The target is the CRISPR-associated endoribonuclease Cas2 from Chloroflexota.

Target sequence: MPYVVVAYDIPDDGRRLRVARALWGMIDRVQKSVFEGELEDPHLERLEERIRRLVRAGEDQVRIYLLCAACRRRIRSIGRSIPMEDPEVWIV

Starting antibody Fv, numbered sequentially along each chain: VH: QVQLVQSGAEVKKPGASVKVSCKAFGYTSTSRLIHWVRQAPGQGLEWVGWIDLHNGNTNYAQKFQGRVTMTRDTSISTAYMELSRLRSDDTAVYYCARQGVATLSLDIWGQGTMVTVSS VL: DIQMTQSPSSVSASVGDRVTIACRASESGNIEVNWYQQRPGKAPQLLIYANDELESGVPSRFSGSGSGTDFTLTINSLQPEDFATYYCQQVYNQRLTFGGGTKLEIK

Structure prediction before any mutation:
Amino acid sequence: MPYVVVAYDIPDDGRRLRVARALWGMIDRVQKSVFEGELEDPHLERLEERIRRLVRAGEDQVRIYLLCAACRRRIRSIGRSIPMEDPEVWIV
Amino acid sequence: QVQLVQSGAEVKKPGASVKVSCKAFGYTSTSRLIHWVRQAPGQGLEWVGWIDLHNGNTNYAQKFQGRVTMTRDTSISTAYMELSRLRSDDTAVYYCARQGVATLSLDIWGQGTMVTVSS
Amino acid sequence: DIQMTQSPSSVSASVGDRVTIACRASESGNIEVNWYQQRPGKAPQLLIYANDELESGVPSRFSGSGSGTDFTLTINSLQPEDFATYYCQQVYNQRLTFGGGTKLEIK
Repeated sequence: MPYVVVAYDIPDDGRRLRVARALWGMIDRVQKSVFEGELEDPHLERLEERIRRLVRAGEDQVRIYLLCAACRRRIRSIGRSIPMEDPEVWIV
Repeated sequence: QVQLVQSGAEVKKPGASVKVSCKAFGYTSTSRLIHWVRQAPGQGLEWVGWIDLHNGNTNYAQKFQGRVTMTRDTSISTAYMELSRLRSDDTAVYYCARQGVATLSLDIWGQGTMVTVSS
Repeated sequence: DIQMTQSPSSVSASVGDRVTIACRASESGNIEVNWYQQRPGKAPQLLIYANDELESGVPSRFSGSGSGTDFTLTINSLQPEDFATYYCQQVYNQRLTFGGGTKLEIK
């Protein structure tokens, strides 16, 4: 099962909230604008389709990194990982 | 393709507890969240809470805090909802429902479990 | 929590009619609304998600619209199977809230 990291930089509060909502309940929020977790290919495809409809190409950036098992085991964390709350509360 | 099948009807006395099960059949590596929603006879839908089948985290409606406990057994793809200190106004059909992929909607519902609380 | 006020509570209509059901949120905040159909004695079924997205297998005579605090479900050219109760639903702070429902009855 693929391990994905989704990071976004979206200036508009509304669009940013909608992207966070699409990710919430699928993979874990690990930073304000970074989600990661295991996500099988059909769900990743649907998530990508949804995100493409939510973002504005000239203003927004979303990056999706697919990690192999070896690379996943080499992830290093500094500081605390904060469990994320309801997407409606977070304006990033 | 995914189906949620719930345990059978329950009749309870006030003050007792009830535990309802919700077993997932079919494709099981889908959404992580199972929601519980109840409907009293002739009334609307009322959200009880959700459980994350991946990590066991829960979120309960304020009305049910302290009375509801949601658990899961991932080895048999089953979620549970237990409601304690039952009152007559807890009489309702209790549904489990799956949160959809990349949405905040409930796309698959169980058939419902009637819980009757009477003296 | 955000309250969802649904109106009307019931409506009578004939096959072929156009019906509009409204749902209002108590607070603004970039709300997303989902719509469900519940036939008597059955579990609810998802019709519309994210305000206006049609769930797979749902007939195109159903449509959703709205933004801010005001949301609608429209049924064009009612069919006999459309007589049911309809609920709106939103998510706020990881919690769900349903509207009170609208019972659509045959005239």

All structures and outcomes described here are computational predictions, and none has been tested experimentally.

Round 1 combines heavy-chain V101S and A102D with light-chain N30D and Y92K. In the starting design, which is the initial reference, heavy-chain V101 rests against target M26, H43 and R46, and A102 against target L47. Light-chain N30 contacts target L17 and R21, while Y92 grazes target E88. The variant ranks far worse and cannot be placed confidently. Putting polar groups on the nonpolar target M26 and L47 is a plausible cause, although no substitution is isolated.

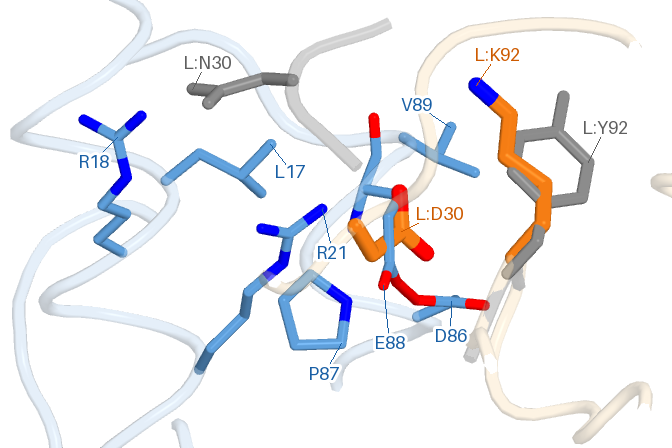
Light-chain N30D and Y92K are overlaid on the reference pose near target L17, R21 and E88, with old side chains gray, new ones orange and target residues blue. In every panel, a dashed line is a polar contact in that particular model; the discussion ignores those that don't recur across predictions.

Round 2 tests heavy-chain R32H alone. The arginine lies against target G25 and M26 and forms a salt bridge with target D28. The substitution is predicted to weaken binding greatly, and no reliable pose emerges. Histidine, shorter and mostly neutral, probably cannot maintain the charge pair.

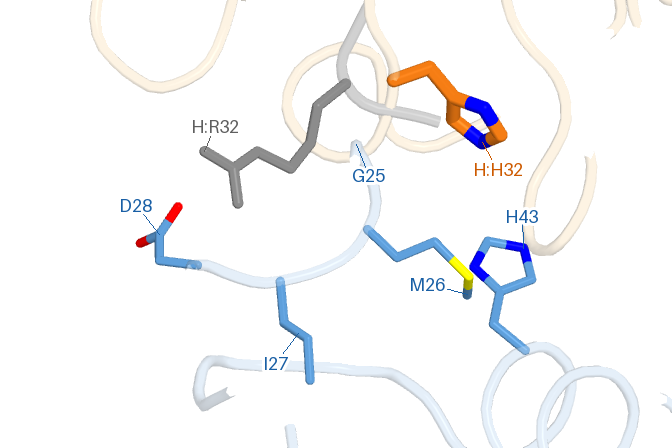
Heavy-chain R32H is overlaid on the reference pose beside target G25, M26 and D28.

In round 3, heavy-chain V101L accompanies light-chain N30D and Q94R. The valine contacts target M26, H43 and R46, the asparagine target L17 and R21, and the glutamine target W24. This design ranks worse. Its placement is uncertain, so the contacts cannot distinguish the effect of added bulk from that of either new charge.

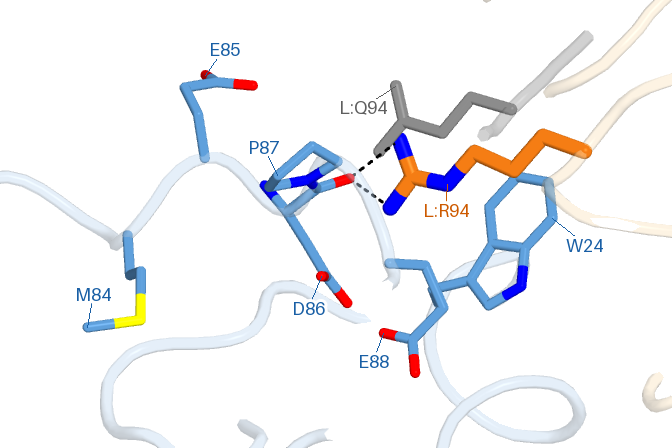
Light-chain Q94R is shown with target W24, D86 and E88.

Round 4 pairs heavy-chain Y27K and R32Q. The tyrosine touches and hydrogen-bonds to target E40, and the arginine reaches across target G25 and M26 to D28. Predicted binding weakens, and the model settles on no dependable pose. Glutamine cannot form a salt bridge, which may account for the decline, but losing the tyrosine could also contribute.

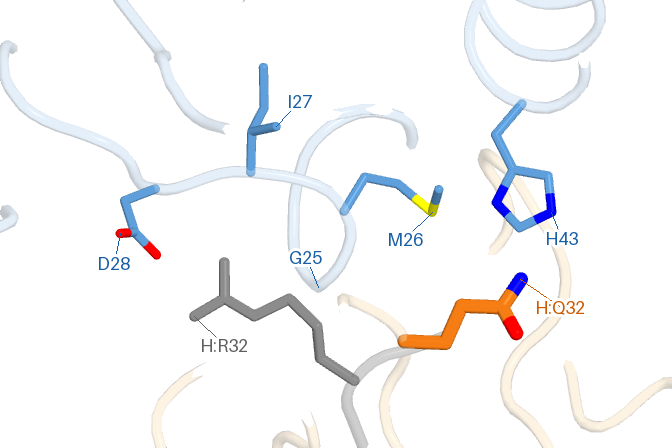
Heavy-chain R32Q is shown beside target G25 through D28.

Round 5 introduces heavy-chain S29N, R32T, V101Y and A102L. S29 hydrogen-bonds to target E40, R32 pairs with target D28, and V101 and A102 together cover target M26, H43, R46 and L47. The result ranks far worse and has no trustworthy pose. Removing the positive charge and crowding the tip of CDR-H3 are both possible explanations.

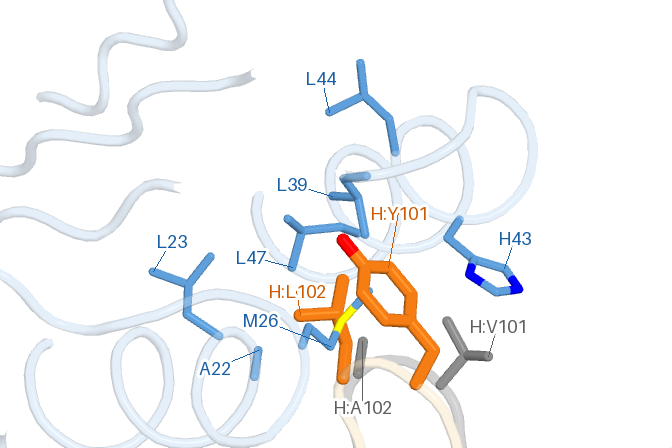
Heavy-chain V101Y and A102L are overlaid on the reference pose near target M26, H43 and L47.

Round 6 makes heavy-chain L33I and light-chain N93R. The leucine sits against target W24 and G25, while the asparagine contacts target D86 and shares a backbone hydrogen bond with target E88. The pair is predicted to strengthen binding, and this design becomes the reference. The pose shifts, leaving heavy-chain I33 on target G25 and light-chain R93 without a stable partner. Heavy-chain S29 also loses its hydrogen bond to target E40. These losses do not explain the improvement.

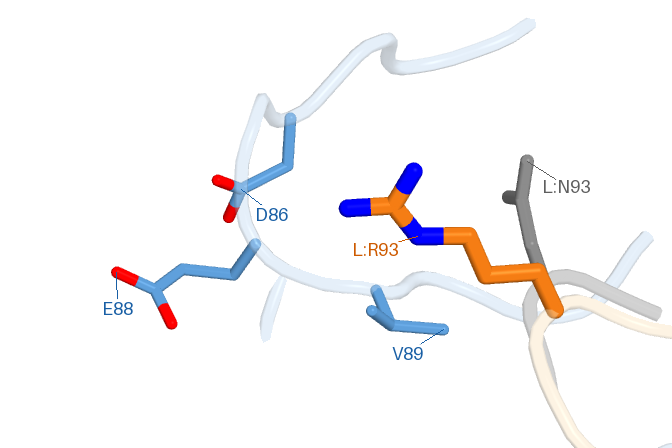
Light-chain N93R is shown near target D86, E88 and V89.

Round 7 examines heavy-chain S29T, at a serine that now only brushes target M1 and E40. The ranking is essentially unchanged, and the reference keeps serine. Threonine makes similarly marginal contact with target E40 and H43, suggesting that an extra methyl group matters little at this edge.

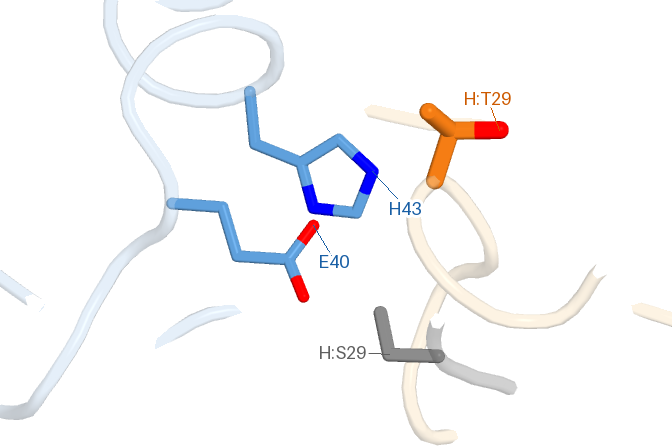
Heavy-chain S29T is shown near target E40 and H43, with the reference overlaid on the new pose.

In round 8, heavy-chain L104A shortens a CDR-H3 side chain that lies against target R21 and W24. The variant ranks better and is carried forward. Alanine retains the contact with target W24 as the pose shifts again. The smaller residue may let the antibody settle more comfortably around these bulky target side chains.

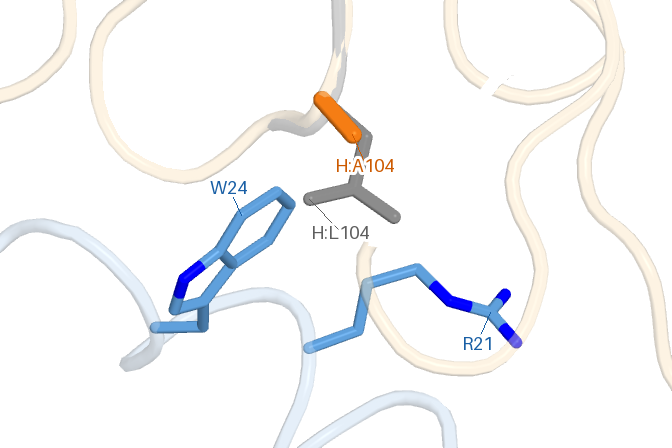
Heavy-chain L104A is shown with target R21 and W24.

Round 9 combines heavy-chain T30N and A102K. In the current reference, the threonine hydrogen-bonds to target E40 and the alanine touches target L47 and R50. Binding is predicted to weaken sharply, with no well-defined pose. Lysine would bring a long, positive side chain up against a leucine and an arginine, a likely mismatch, although T30N may share responsibility.

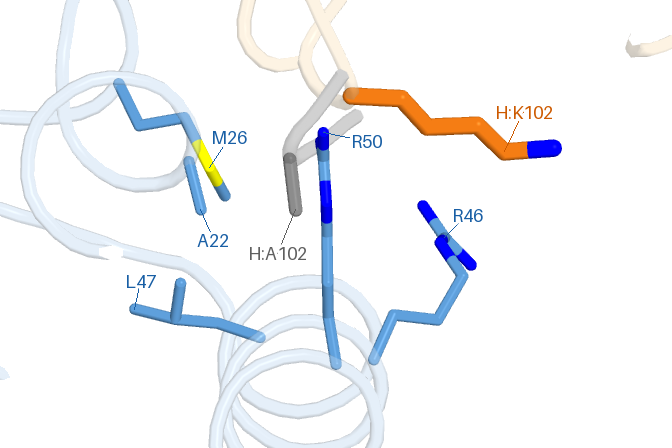
Heavy-chain A102K is shown among target M26, R46, L47 and R50.

Round 10 joins heavy-chain R32K to light-chain N30S and R93Y. Heavy-chain R32 contacts target G25 and M26, hydrogen-bonds to the M26 backbone and pairs with target D28. Light-chain N30 and R93 make hydrogen bonds with target R21 and E88, respectively. The combination ranks worse. Lysine keeps the salt bridge and adds contact with target I27, but lacks the backbone hydrogen bond. Serine has no persistent partner, and tyrosine lies on target L17. The lost hydrogen bonds may outweigh the gains, which include light-chain I31 meeting target L17 and R18.

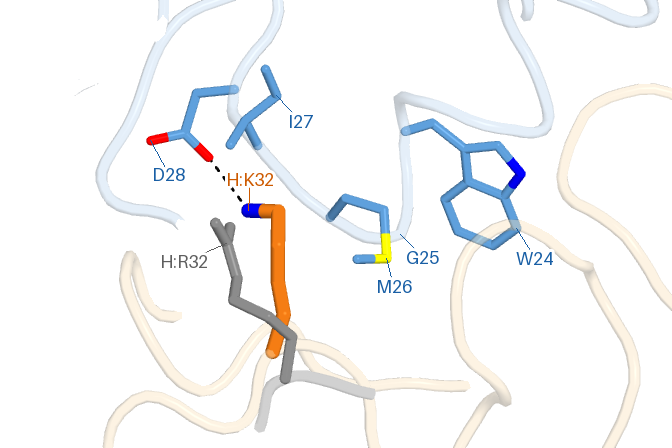
Heavy-chain R32K is shown alongside target W24 through D28.

Round 11 comprises heavy-chain G100A and V101L and light-chain N51D. Of the original residues, only the valine consistently touches the target, at M26, H43 and R46. This set is predicted to strengthen binding and enters the reference. Leucine keeps the same partners, and alanine makes no stable contact. Light-chain D51 forms a salt bridge with target R18, which also gains a backbone hydrogen bond with light-chain I31, while light-chain R93 stops resting on target E88. The new charge pair is an attractive explanation, but fuller packing or a stiffer CDR-H3 could also help. V101L, also present in round 3, is at least tolerated here.

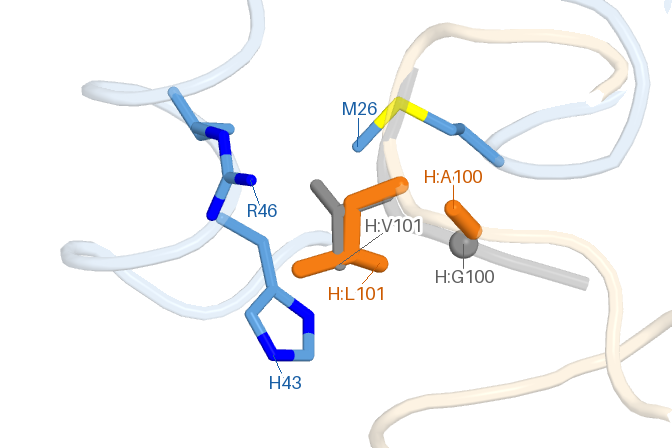
Heavy-chain G100A and V101L are shown near target M26, H43 and R46.

Round 12 introduces heavy-chain I34A and D107A with light-chain E55Q and Q94E. Light-chain Q94 lies against target W24, and the others have no lasting target contact. The design ranks better, so all four substitutions are retained. Glutamate stays on target W24, while CDR-H1 engages more closely: heavy-chain T28 gains a backbone hydrogen bond with target H43, S31 meets target G25, and R32 meets target I27. Heavy-chain Q99 loses a hydrogen bond to the target W24 backbone. The benefit may come from indirect adjustment of the loops and cannot be assigned to one substitution.

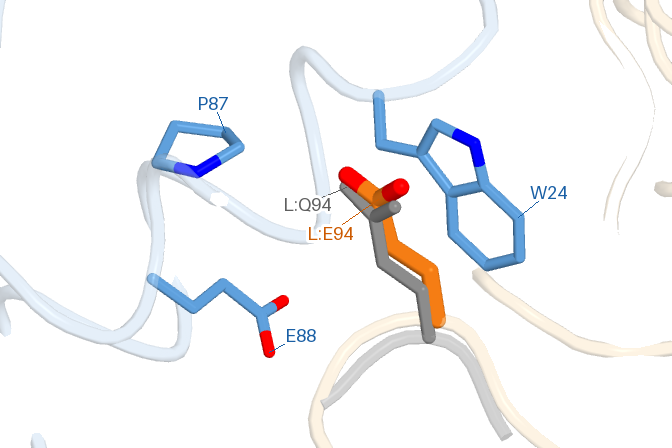
Light-chain Q94E is shown with target W24, P87 and E88.

Round 13 reverses a charge with light-chain E32R. The glutamate forms salt bridges with target R18, R21 and R50. A large loss of predicted binding follows, and the antibody is no longer placed with confidence. The likely reason is that arginine replaces attraction to this basic cluster with repulsion, while also adding bulk.

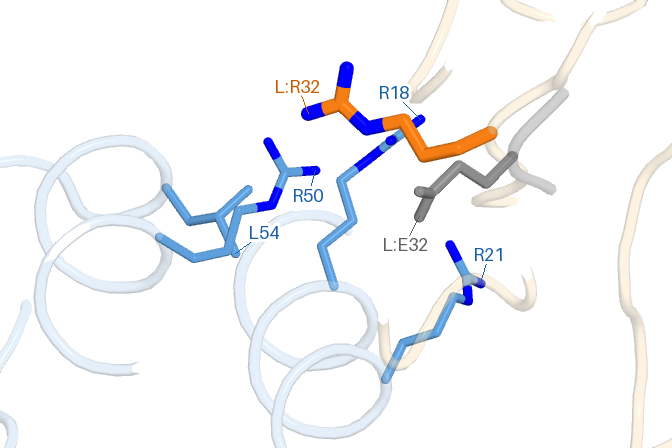
Light-chain E32R is overlaid on the reference pose among target R18, R21 and R50.

Round 14 combines heavy-chain R32L with light-chain D51E, R93Y and L96I. Heavy-chain R32 runs along target G25, M26 and I27 to pair with D28, and light-chain D51 pairs with target R18. Light-chain R93 only skims target D86, E88 and V89, as L96 does target W24. The variant ranks far worse. Heavy-chain L32 keeps a backbone hydrogen bond with target G25 but loses the packing and salt bridge. Light-chain E51 still pairs with target R18, Y93 rests on target L17 and P87, and I96 has no regular partner. Heavy-chain T28 and A104 also lose contacts. Removal of the heavy-chain arginine is the leading suspect, given round 2.

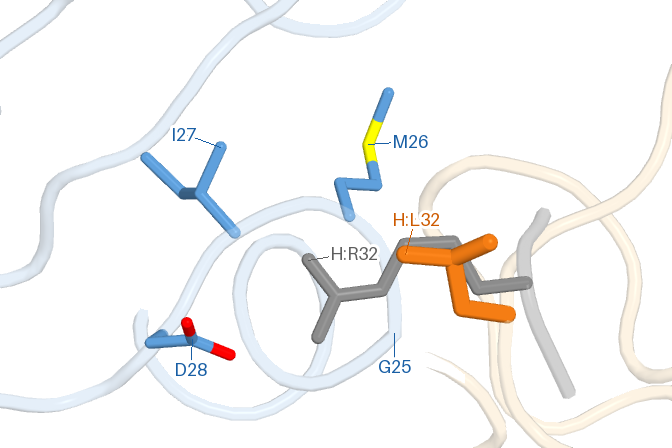
Heavy-chain R32L is shown beside target G25, M26, I27 and D28.

Round 15 isolates heavy-chain A102L, where alanine sits against target L47 and R50. The substitution is predicted to weaken binding. Leucine additionally reaches target M26 and R46, but the salt bridge between light-chain E32 and target R50 disappears, as do the contacts of heavy-chain T28 with target H43 and heavy-chain R32 with target M26. The larger side chain appears to gain local contact by displacing the surrounding interface.

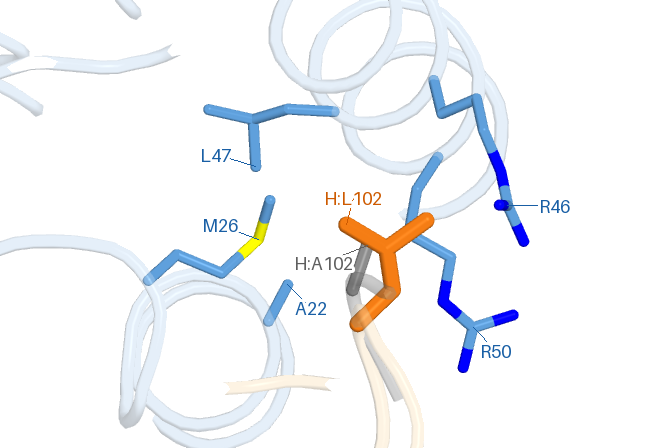
Heavy-chain A102L is shown among target M26, R46, L47 and R50.

In round 16, light-chain E94R replaces the glutamate lying against target W24. The design ranks far worse and yields no credible pose. The glutamate has no salt bridge to lose, so the contacts offer no clear explanation. Arginine's size or charge may fit poorly here, which would also be consistent with round 3.

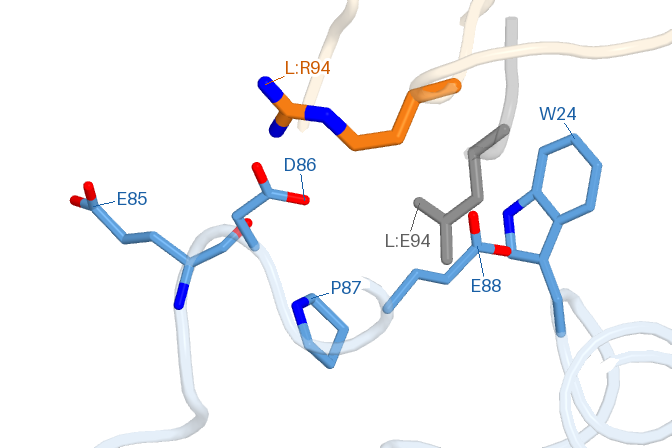
Light-chain E94R is overlaid on the reference pose near target W24, D86 and E88.

Round 17 makes heavy-chain T28D and S31G together with light-chain L96Y. The threonine shares a backbone hydrogen bond with target H43, the serine rests on target G25, and the leucine lightly touches target W24. Predicted binding is much weaker. All three new residues merely graze those partners, heavy-chain A104 leaves target W24, and light-chain E32 loses its salt bridge with target R50. A looser CDR-H1 or the bulkier tyrosine could be unsettling the wider interface.

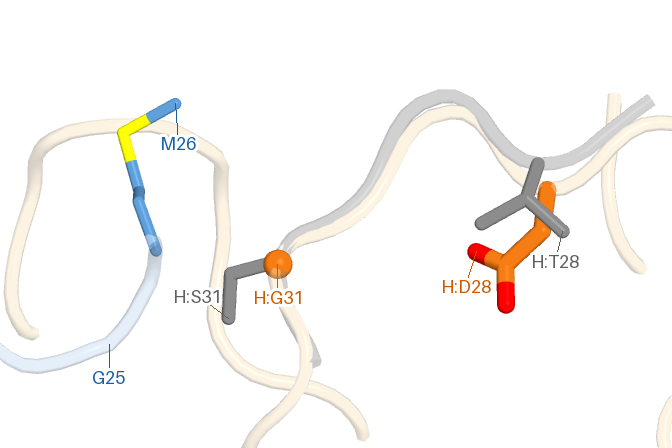
Heavy-chain T28D and S31G are shown with target G25 and M26.

Round 18 tests heavy-chain L101N, at the leucine contacting target M26, H43 and R46. It ranks far worse than the reference, and its pose is unresolved. Asparagine is close to leucine in size but polar, so the position probably depends on nonpolar contact, in keeping with the serine-containing variant of round 1.

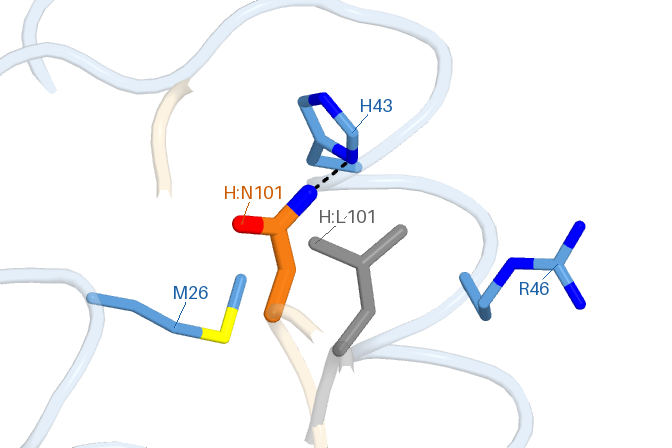
Heavy-chain L101N is shown with target M26, H43 and R46.

The best design overall is the reference established in round 12. It carries heavy-chain L33I, I34A, G100A, V101L, L104A and D107A, and light-chain N51D, E55Q, N93R and Q94E. It ranks far better than the starting design, and its interface is predicted with confidence.

Final sequence: VH: QVQLVQSGAEVKKPGASVKVSCKAFGYTSTSRIAHWVRQAPGQGLEWVGWIDLHNGNTNYAQKFQGRVTMTRDTSISTAYMELSRLRSDDTAVYYCARQALATASLAIWGQGTMVTVSS VL: DIQMTQSPSSVSASVGDRVTIACRASESGNIEVNWYQQRPGKAPQLLIYADDELQSGVPSRFSGSGSGTDFTLTINSLQPEDFATYYCQQVYRERLTFGGGTKLEIK

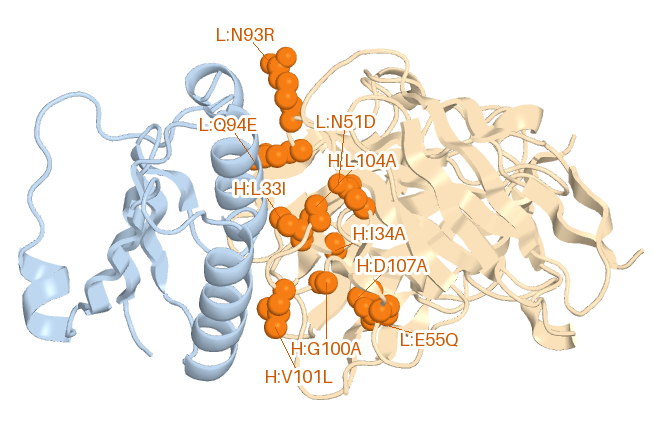
The whole final complex is shown with the target pale blue, the antibody pale orange and side chains that differ from the start as orange spheres.

Against this target, the predictions favor complementary charges around a closely fitted nonpolar center. The basic surface of target R18, R21, R50 and R53 is matched by acidic light-chain residues at positions 32, 51 and 53, with direct evidence strongest for E32. Target D28 and the loop preceding it favor arginine at heavy-chain 32, which supplies both charge and extended packing. Every design that replaces it ranks worse, although only histidine is tested alone.

In the center, the predictions favor an aliphatic residue, leucine or valine, at heavy-chain 101 against target M26, H43 and R46. Alanine is preferred to leucine both at heavy-chain 102, against target L47 and R50, and at heavy-chain 104, against target R21 and W24. Target W24 is further surrounded by heavy-chain I33, W50 and Q99 and by light-chain 94, where glutamate or glutamine is accommodated. Heavy-chain T28 and S31 appear worth preserving, though they are changed only as part of a group.

The predictions disfavor arginine at light-chain 32 or 94, polar residues at heavy-chain 101, and bulk, or probably charge, at heavy-chain 102. A side chain that touches more of the target can still lower predicted binding if it disturbs the salt bridges and hydrogen bonds around it.